The surface this nanobody covers on SecA, the preprotein translocase subunit from Bacillota, is mostly helical, with aromatic and aliphatic side chains lying among charged ones and a few loops alongside. Every structure and binding effect described here comes from computation, and none is an experimental finding.

Target sequence: MSLLEQWNAILEGKGLTQAQSEEFWNAYLAHEKGIYEDILSQKVENGVDTITGTVKSFGEKYELEPMLAIGFIDGIHTSLKEEPSLEEMTEESELNFTIDFEKLFLNMHKAKATWLHQIPLWNDILTKEQMKAIKAEYVSSVTVRVENKVGRNDPCPCGSGKKYKKCCIDKE

Starting nanobody: QVQLQESGGGLVQAGGSLRLSCAASGNIPSIYNMGWYRQAPGKEREFVAGIDYGGTTYADSVKGRFTISRDNAKNTVYLQMNSLKPEDTAVYYCAADYYFTFDEYWGQGTQVTVSS

Here is the predicted structure of the unmutated complex.
């Protein structure tokens, strides 16, 4: 299994009891917050906006096993200026990503990650005007005017019994 | 797939209280952001309260009157609604959002009617 496949298996809850899953994710989220705090700190203090090295060296820096290092990269990848392909990454794969901090702030809101977008260091990276504009963009993106359209969570009109967003939303 | 079922809605006098419940079934969510939304007739669906890893969040219109809580063992979220007003009349929806993806799950809704 690739590192990404191993990560996706964890996301699907495979191999963990409910109690093990809760303990694991609480520890991961606390650790992930610490990594974001370091990333934001390096941007503020040193003007660093890149992730470089290898999957292995990134994991060593932040004390993550390679599968969890890929997990973090998976979580941030849509917040990079150029989205990488993760499917074939190994421990030896090179990293050379530039973070789009406006995208990152927006994506933390989309994820409803209050513990991330409320990190005080954001005030030293984005202006108040930028943060207001990004929050307005998020609010606009979740406002749904449903006129003659199937809702994302409605049963799919194809008759599969799945929600529209998981079945046919991309086929229009 | 996560299925959500709301209960506890009904008719109540202004100033009264109700407690809504949202039970998750199917796969037990481990890191779902849970929330309550409401929709009055002719209005857009609006956020009421949420509970996630970072704590709780409330819409300004319900702060101090509504309390969201979670029973992790039962995978159930509650909305305690006190000091109800006619303006709180709406269909109340439970929602779950998986932190790592855009997977959203919604309940069918429960009607809350507050009479003056």
């Amino acid at each position: 299994m690739s590192l990404l496949e191993q990560w996706n298996a964890i996301l699907e809850g495979k191999g963990l009891t409910q109690a093990q899953s809760e303990e694991f994710w609480n520890a991961y989220l606390a650790h992930e917050k610490g990594i974001y705090e370091d990333i934001l700190s390096q941007k503020v203090e040193n003007g660093v906006d890149t992730i470089t090295g290898t999957v292995k060296s990134f994991g060593e820096k932040y004390e993550l096993e390679p599968m969890l290092a890929i997990g973090f990269i998976d979580g941030i990848h849509t917040s990079l200026k150029e989205e990488p392909s993760l499917e074939e990454m190994t421990e030896e794969s090179e990293l050379n990503f530039t973070i789009d901090f406006e995208k990152l702030f927006l994506n933390m809101h989309k994820a409803k990650a209050t513990w991330l977008h409320q990190i005080p260091l954001w005030n030293d990276i984005l202006t108040k005007e930028q943060m207001k504009a990004i929050k307005a963009e998020y609010v606009s993106s979740v406002t749904v005017r449903v006129e003659n359209k199937v809702g994302r969570n409605d049963p799919c009109p194809c008759g599969s019994g799945k929600k529209y967003k998981k079945c046919c939303i991309d086929k229009e | 797939q996560v299925q959500l079922q709301e209960s506890g809605g009904g008719l109540v006098q202004a100033g009264g209280s109700l407690r809504l419940s949202c039970a998750a079934s199917g796969n037990i969510p481990s890191i779902y952001n849970m929330g309550w939304y409401r929709q009055a007739p002719g209005k857009e669906r609006e956020f009421v309260a949420g509970i996630d890893y970072g704590g709780t969040t409330y819409a300004d219109s319900v702060k101090g009157r509504f309390t969201i809580s979670r029973d992790n063992a039962k995978n159930t979220v509650y909305l305690q609604m006190n000091s109800l007003k006619p303006e709180d009349t709406a269909v109340y929806y439970c929602a779950a959002d998986y932190y790592f993806t855009f997977d959203e799950y919604w309940g069918q809704g429960t009607q809350v009617t507050v009479s003056s």

Numbering runs sequentially along each chain rather than following an antibody scheme. Edits always name binder residues, and each variant is built on and compared with the current lead, initially the starting nanobody.

What happens on changing tyrosine 99 to threonine in CDR3?

Prediction: Affinity decreases sharply in the model. Tyr99 lies against the target's Leu29, Ala111 and Trp115 and hydrogen-bonds to Glu32, whereas the variant cannot be placed reliably. Threonine keeps a hydroxyl but probably lacks the reach and broad face this site needs.

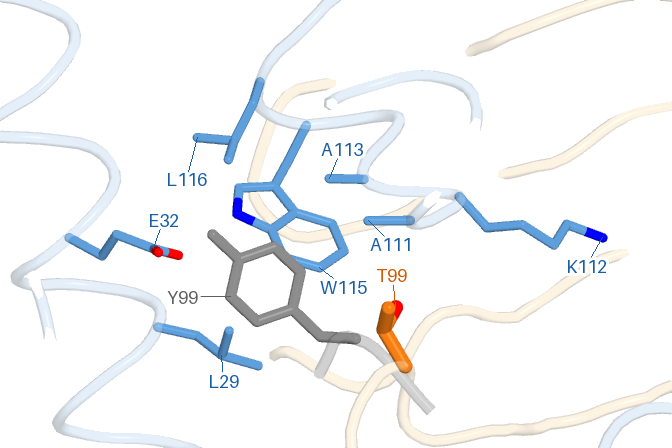
Tyrosine 99 to threonine near target Leu29, Glu32 and Trp115, with the old side chain gray, the new one orange and target residues blue. Here and below, any dashes link polar atoms that lie close in one sampled model; only those that persist from model to model count as bonds in the text.

How does a variant fare with asparagine 33 to tryptophan, glycine 54 to tyrosine and phenylalanine 100 to methionine?

Prediction: It underperforms badly in silico, with no dependable binding geometry. In the lead, Asn33 bonds to the target's Ala111 backbone, Gly54 grazes Thr114 and Trp115, and Phe100 nestles among Trp7, Leu11, Trp25 and Tyr28. Added bulk or the lost ring could each be responsible.

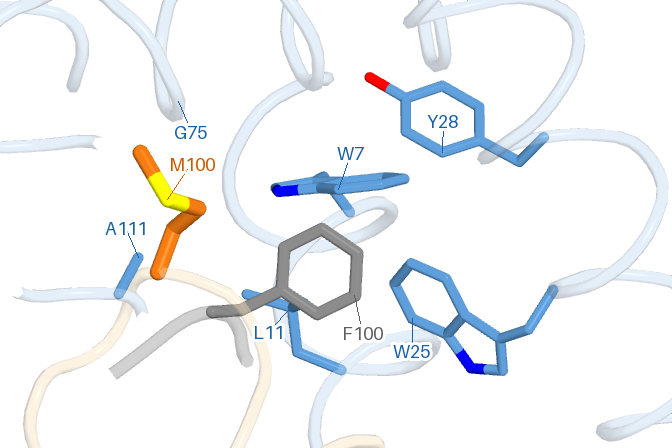
Phenylalanine 100 to methionine among target Trp7, Leu11, Trp25 and Tyr28.

What about serine 30 to proline and asparagine 33 to serine in CDR1, with phenylalanine 102 to arginine in CDR3?

Prediction: Predicted affinity increases, and this becomes the current lead. Ser30 only brushes the target's Glu22, but Pro30 rests on Trp25. Ser33 gives up the bond to Ala111. Arg102 trades contacts with the target's Lys110 and Arg152 for hydrogen bonds to Thr78 and Asn107 and packing against Asn107 and Ala111. Its long, polar-tipped chain plausibly suits this spot, though no edit is tested alone.

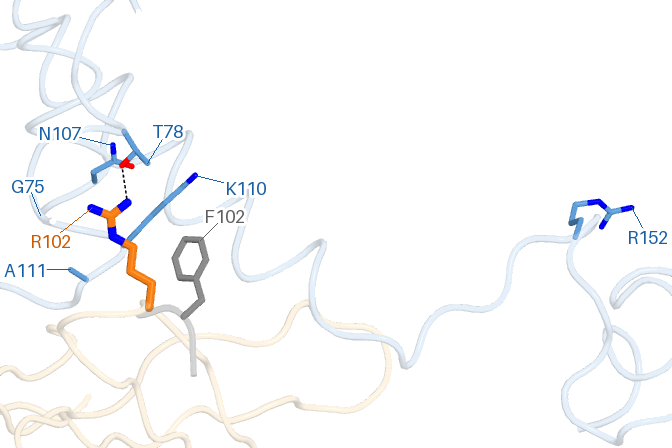
Phenylalanine 102 to arginine near target Thr78, Asn107, Lys110 and Ala111.

What follows from proline 30 to leucine?

Prediction: The variant underperforms in silico. Leucine still meets the target's Trp25, but the binder repositions and its Ile31 leaves target Leu29. Proline may therefore contribute loop shape as well as nonpolar surface.

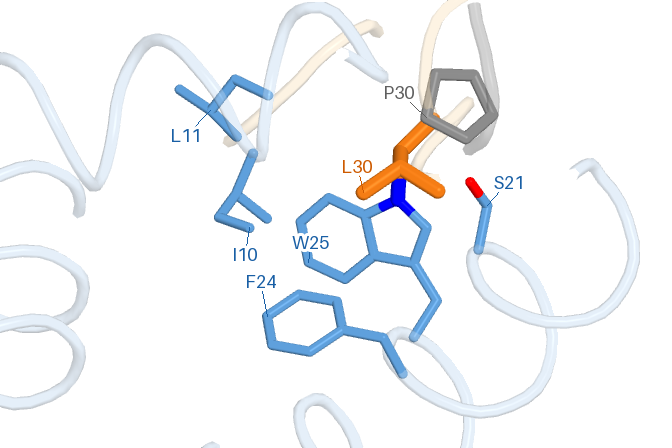
Proline 30 to leucine near target Leu11, Ser21 and Trp25.

How do isoleucine 28 to tyrosine in CDR1 and aspartate 97 to isoleucine in CDR3 fare together?

Prediction: They outperform the current lead in silico and are carried forward. Neither residue at 28 holds a lasting contact. Asp97 forms a salt bridge with the target's Lys112, while Ile97 packs against Ala111 and Lys112. Binder Ser33 now also leans on that lysine and framework Tyr37 hydrogen-bonds to it, although binder Tyr98 and Arg102 lose their bonds to target Leu11 and Asn107, respectively. Lysine's hydrocarbon stem may make packing a good substitute for charge pairing.

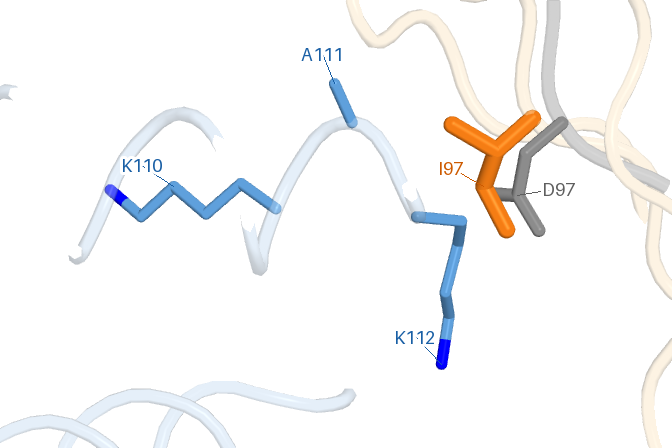
Aspartate 97 to isoleucine beside target Lys110, Ala111 and Lys112.

What does tyrosine 53 to threonine do in CDR2?

Prediction: Modelled affinity drops steeply, and the complex becomes uncertain. Tyr53 spans the target's Asn26, Leu29 and Trp115, a stretch that short, branched threonine probably cannot cover.

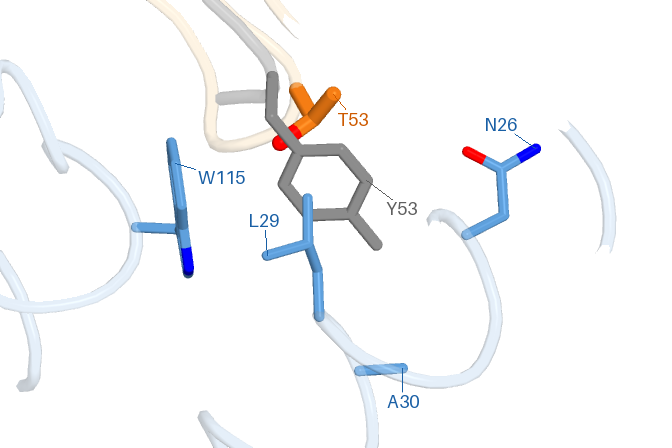
Tyrosine 53 to threonine near target Asn26, Leu29, Ala30 and Trp115.

What if tyrosine 99 to isoleucine is paired with phenylalanine 100 to valine?

Prediction: The pair underperforms by a wide margin in silico, and no reliable placement emerges. The lead's rings cover target residues from Trp7 and Trp25 across to Trp115 and Leu116, and Tyr99 bonds to Glu32. Being hydrophobic is apparently not enough at one or both positions.

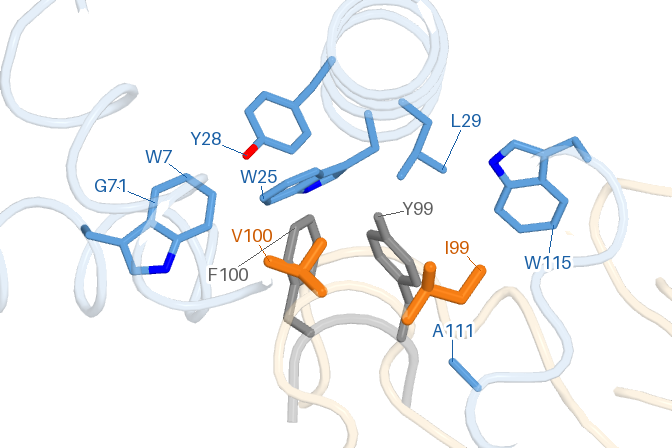
Tyrosine 99 to isoleucine and phenylalanine 100 to valine near target Trp7, Trp25, Tyr28, Leu29 and Trp115.

Where do serine 33 to arginine, aspartate 52 to glycine and phenylalanine 100 to proline take the design?

Prediction: Predicted affinity decreases greatly. As the binder moves, Arg33 stays against the target's Lys112, bringing like charges close. Gly52 loses aspartate's hydrogen bond to target Thr114 and its packing with Trp115. Pro100 retains the target's Leu11 and Trp25 but not Trp7 or Tyr28. Any of these could contribute.

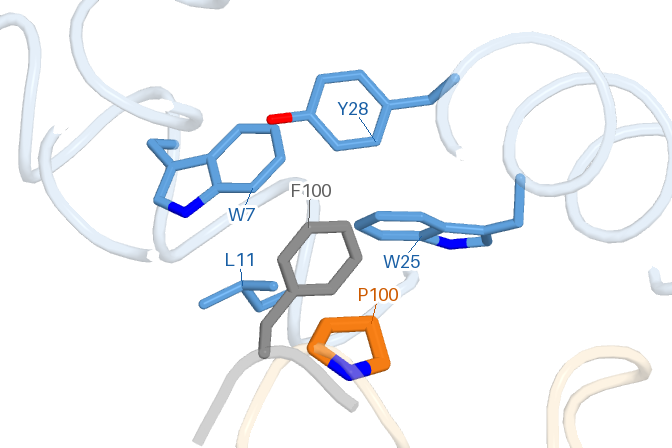
Phenylalanine 100 to proline among target Trp7, Leu11, Trp25 and Tyr28.

What is the effect of threonine 57 to isoleucine in CDR2?

Prediction: Computed affinity decreases. This peripheral residue swaps a faint contact with the target's Thr114 for one with Gln118, while binder Pro30 and Asn75 gain contacts with target Ser21 and Gln18. These changes do not explain the decline.

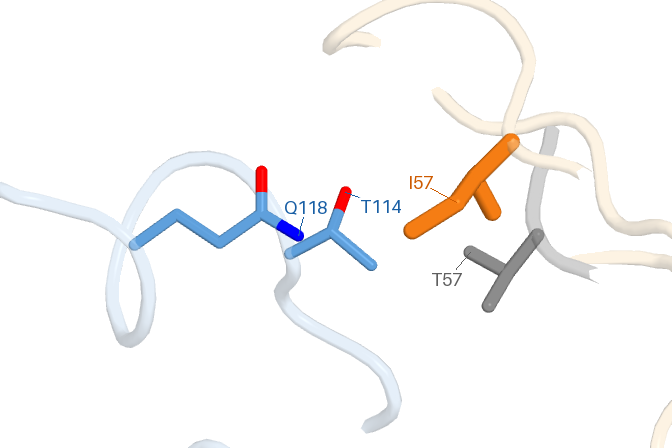
Threonine 57 to isoleucine near target Thr114 and Gln118.

How does proline 29 to phenylalanine fare in CDR1?

Prediction: It outperforms in silico and becomes the current lead. Pro29 makes no lasting contact, and Phe29 only skims the target's Glu22 and Asn26. However, the binder resettles so that Pro30 adds packing against target Asn26 and Leu29, while binder Ile31 leaves Leu29. The benefit is probably indirect, through loop positioning.

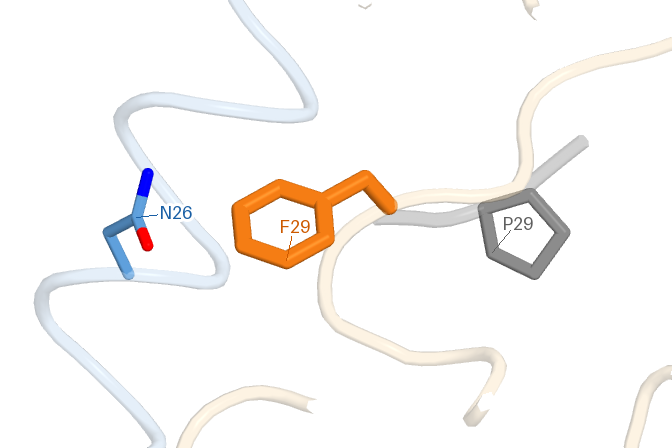
Proline 29 to phenylalanine near target Asn26, with the old binder overlaid on the new pose.

What comes of isoleucine 31 to tryptophan in CDR1, with aspartate 103 to glutamine and tyrosine 105 to tryptophan in CDR3?

Prediction: Predicted affinity falls sharply. Ile31 touches the target's Trp25, and Trp31 extends to Ser21 and Glu22 as well, but binder Pro30 is displaced from target Trp25, Asn26 and Leu29. Positions 103 and 105 stay clear of the target before and after. The larger ring may unseat its neighbor.

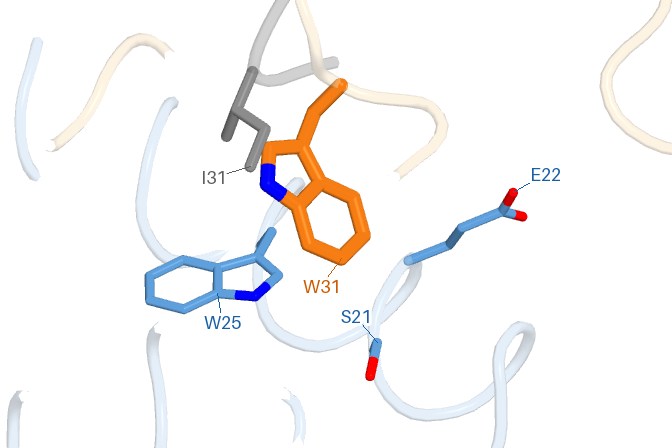
Isoleucine 31 to tryptophan near target Ser21, Glu22 and Trp25.

And isoleucine 31 to tryptophan with threonine 101 to serine and glutamate 104 to threonine?

Prediction: This combination underperforms in silico. Trp31 keeps the target's Trp25, but binder Pro30 again leaves its seat, moving to target Glu22. Position 101 remains unengaged, and Thr104 loses glutamate's light contact with the target's Val142 and Arg145.

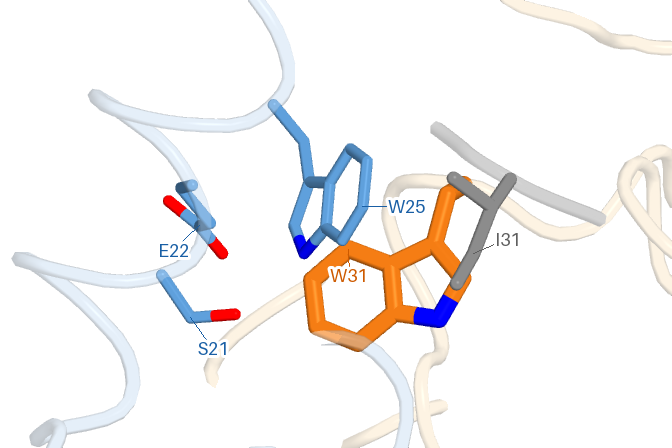
Isoleucine 31 to tryptophan beside target Ser21, Glu22 and Trp25.

What if isoleucine 31 to tryptophan comes with threonine 56 to leucine in CDR2 and aspartate 103 to glutamine?

Prediction: Expected affinity decreases steeply, and the model finds no trustworthy arrangement. Of the replaced residues, only Ile31 steadily touches the target, at Trp25, so contacts say little about the cause.

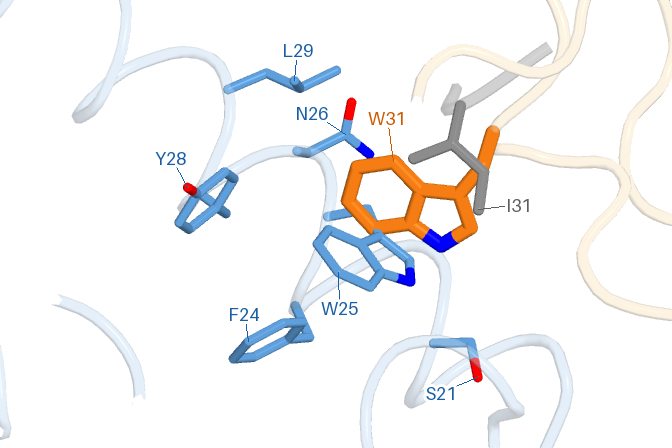
Isoleucine 31 to tryptophan near target Ser21, Trp25 and Leu29, with the variant overlaid on the earlier design's pose.

How do isoleucine 31 to tryptophan and threonine 56 to leucine fare by themselves?

Prediction: They underperform in silico, though less severely. Leu56 stays off the target. Trp31 spreads over the target's Ser21, Glu22, Trp25 and Leu29, but binder Pro30 loses Asn26 and Leu29, and binder Tyr53 loses its bond to the Asn26 backbone. Comparison with the preceding variant suggests that replacing Asp103 adds a penalty, which direct contacts do not explain.

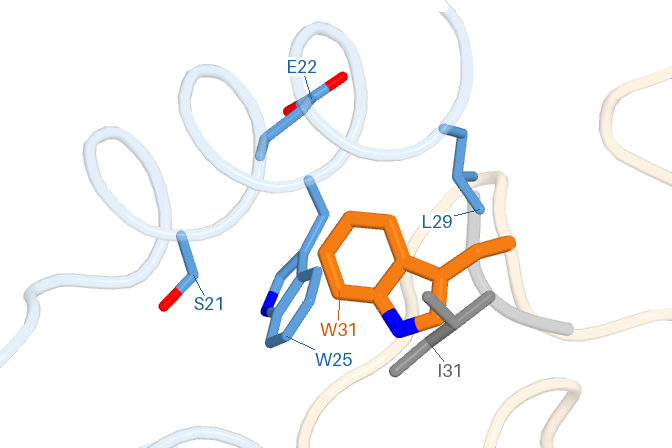
Isoleucine 31 to tryptophan near target Ser21, Glu22, Trp25 and Leu29.

What results from asparagine 27 to threonine, glycine 54 to tyrosine and arginine 102 to glutamine?

Prediction: Modelled affinity shows a large decrease. Thr27 loses slight contacts with the target's Gln18 and Ser21. Tyr54 gains packing against target Trp115, but the binder shifts and its Asp52 stops packing against Thr114. Gln102 keeps the target's Lys110 and Ala111 but loses Thr78 and Asn107, perhaps through shorter reach. The edits cannot be judged separately.

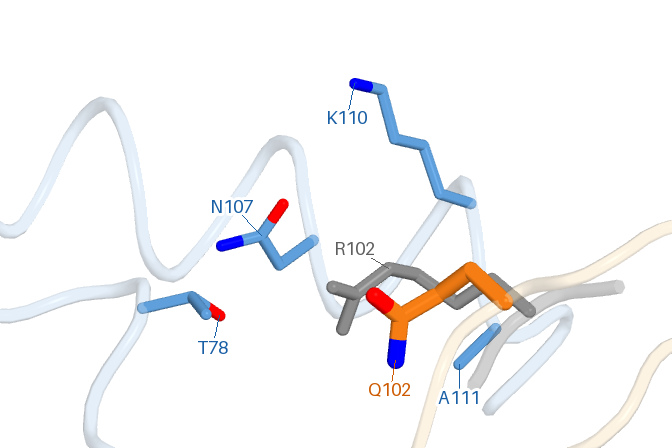
Arginine 102 to glutamine near target Thr78, Asn107, Lys110 and Ala111.

What about proline 30 to glycine, serine 33 to asparagine and arginine 102 to glutamate?

Prediction: The variant underperforms heavily in silico. Gly30 gives up the target's Trp25, Asn26 and Leu29, and Glu102 holds none of arginine's contacts. Asn33 adds a bond to the target's Ala111 backbone, but the repositioned binder loses Tyr53's bonds to the Asn26 and Ala30 backbones. A floppier loop and the reversed charge are both plausible causes.

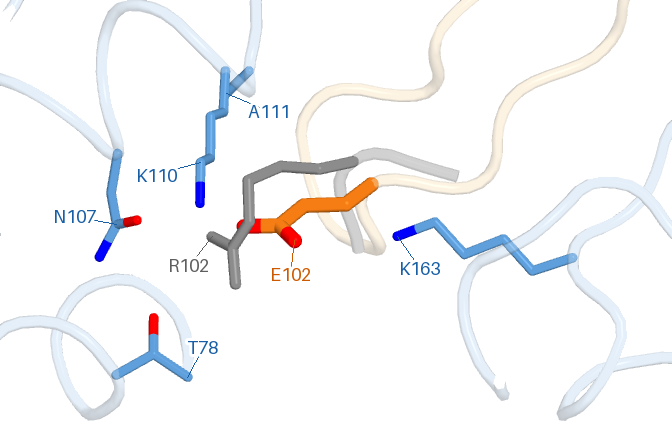
Arginine 102 to glutamate near target Thr78, Asn107, Lys110 and Ala111.

The best design overall is the lead that gained Phe29, which also carries Tyr28, Pro30, Ser33, Ile97 and Arg102. It far outperforms the starting nanobody in silico, and its interface is modelled with confidence.

Final nanobody: QVQLQESGGGLVQAGGSLRLSCAASGNYFPIYSMGWYRQAPGKEREFVAGIDYGGTTYADSVKGRFTISRDNAKNTVYLQMNSLKPEDTAVYYCAAIYYFTRDEYWGQGTQVTVSS

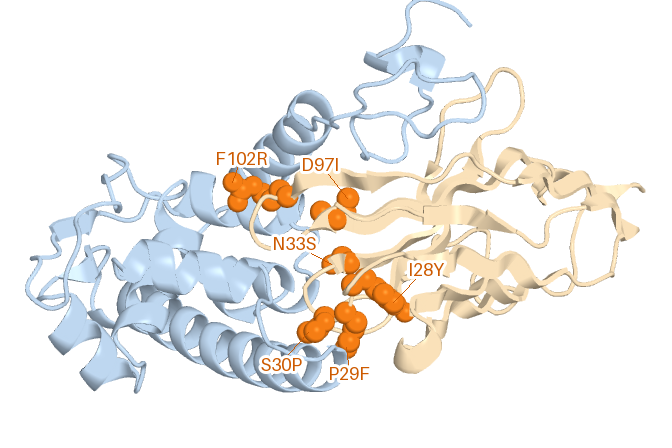
The whole final complex, with the target pale blue, the binder pale orange and side chains that differ from the start as orange spheres.

The predictions favor a binder with an aromatic core: Tyr53 and Tyr99 against the target's Leu29 and Trp115, with Tyr99 also bonding to Glu32, and Phe100 among the target's Trp7, Leu11, Trp25 and Tyr28. The evidence is most direct for the tyrosines, each of which was replaced alone. In CDR1, they favor rigid Pro30 and modestly sized Ile31 against target Trp25, with Phe29 beside them.

Around this core, the favored design places small Ser33 and nonpolar Ile97 against the target's Lys112, Asp52 bonding to target Thr114, and long, positive Arg102 reaching target Thr78, though these positions were only changed in combination. The predictions argue against shrinking the core rings, replacing Pro30, putting isoleucine at 57 or removing Asp103. Every variant with tryptophan at 31 or tyrosine at 54 also fares worse, suggesting that extra bulk here can cost neighboring residues more than it gains.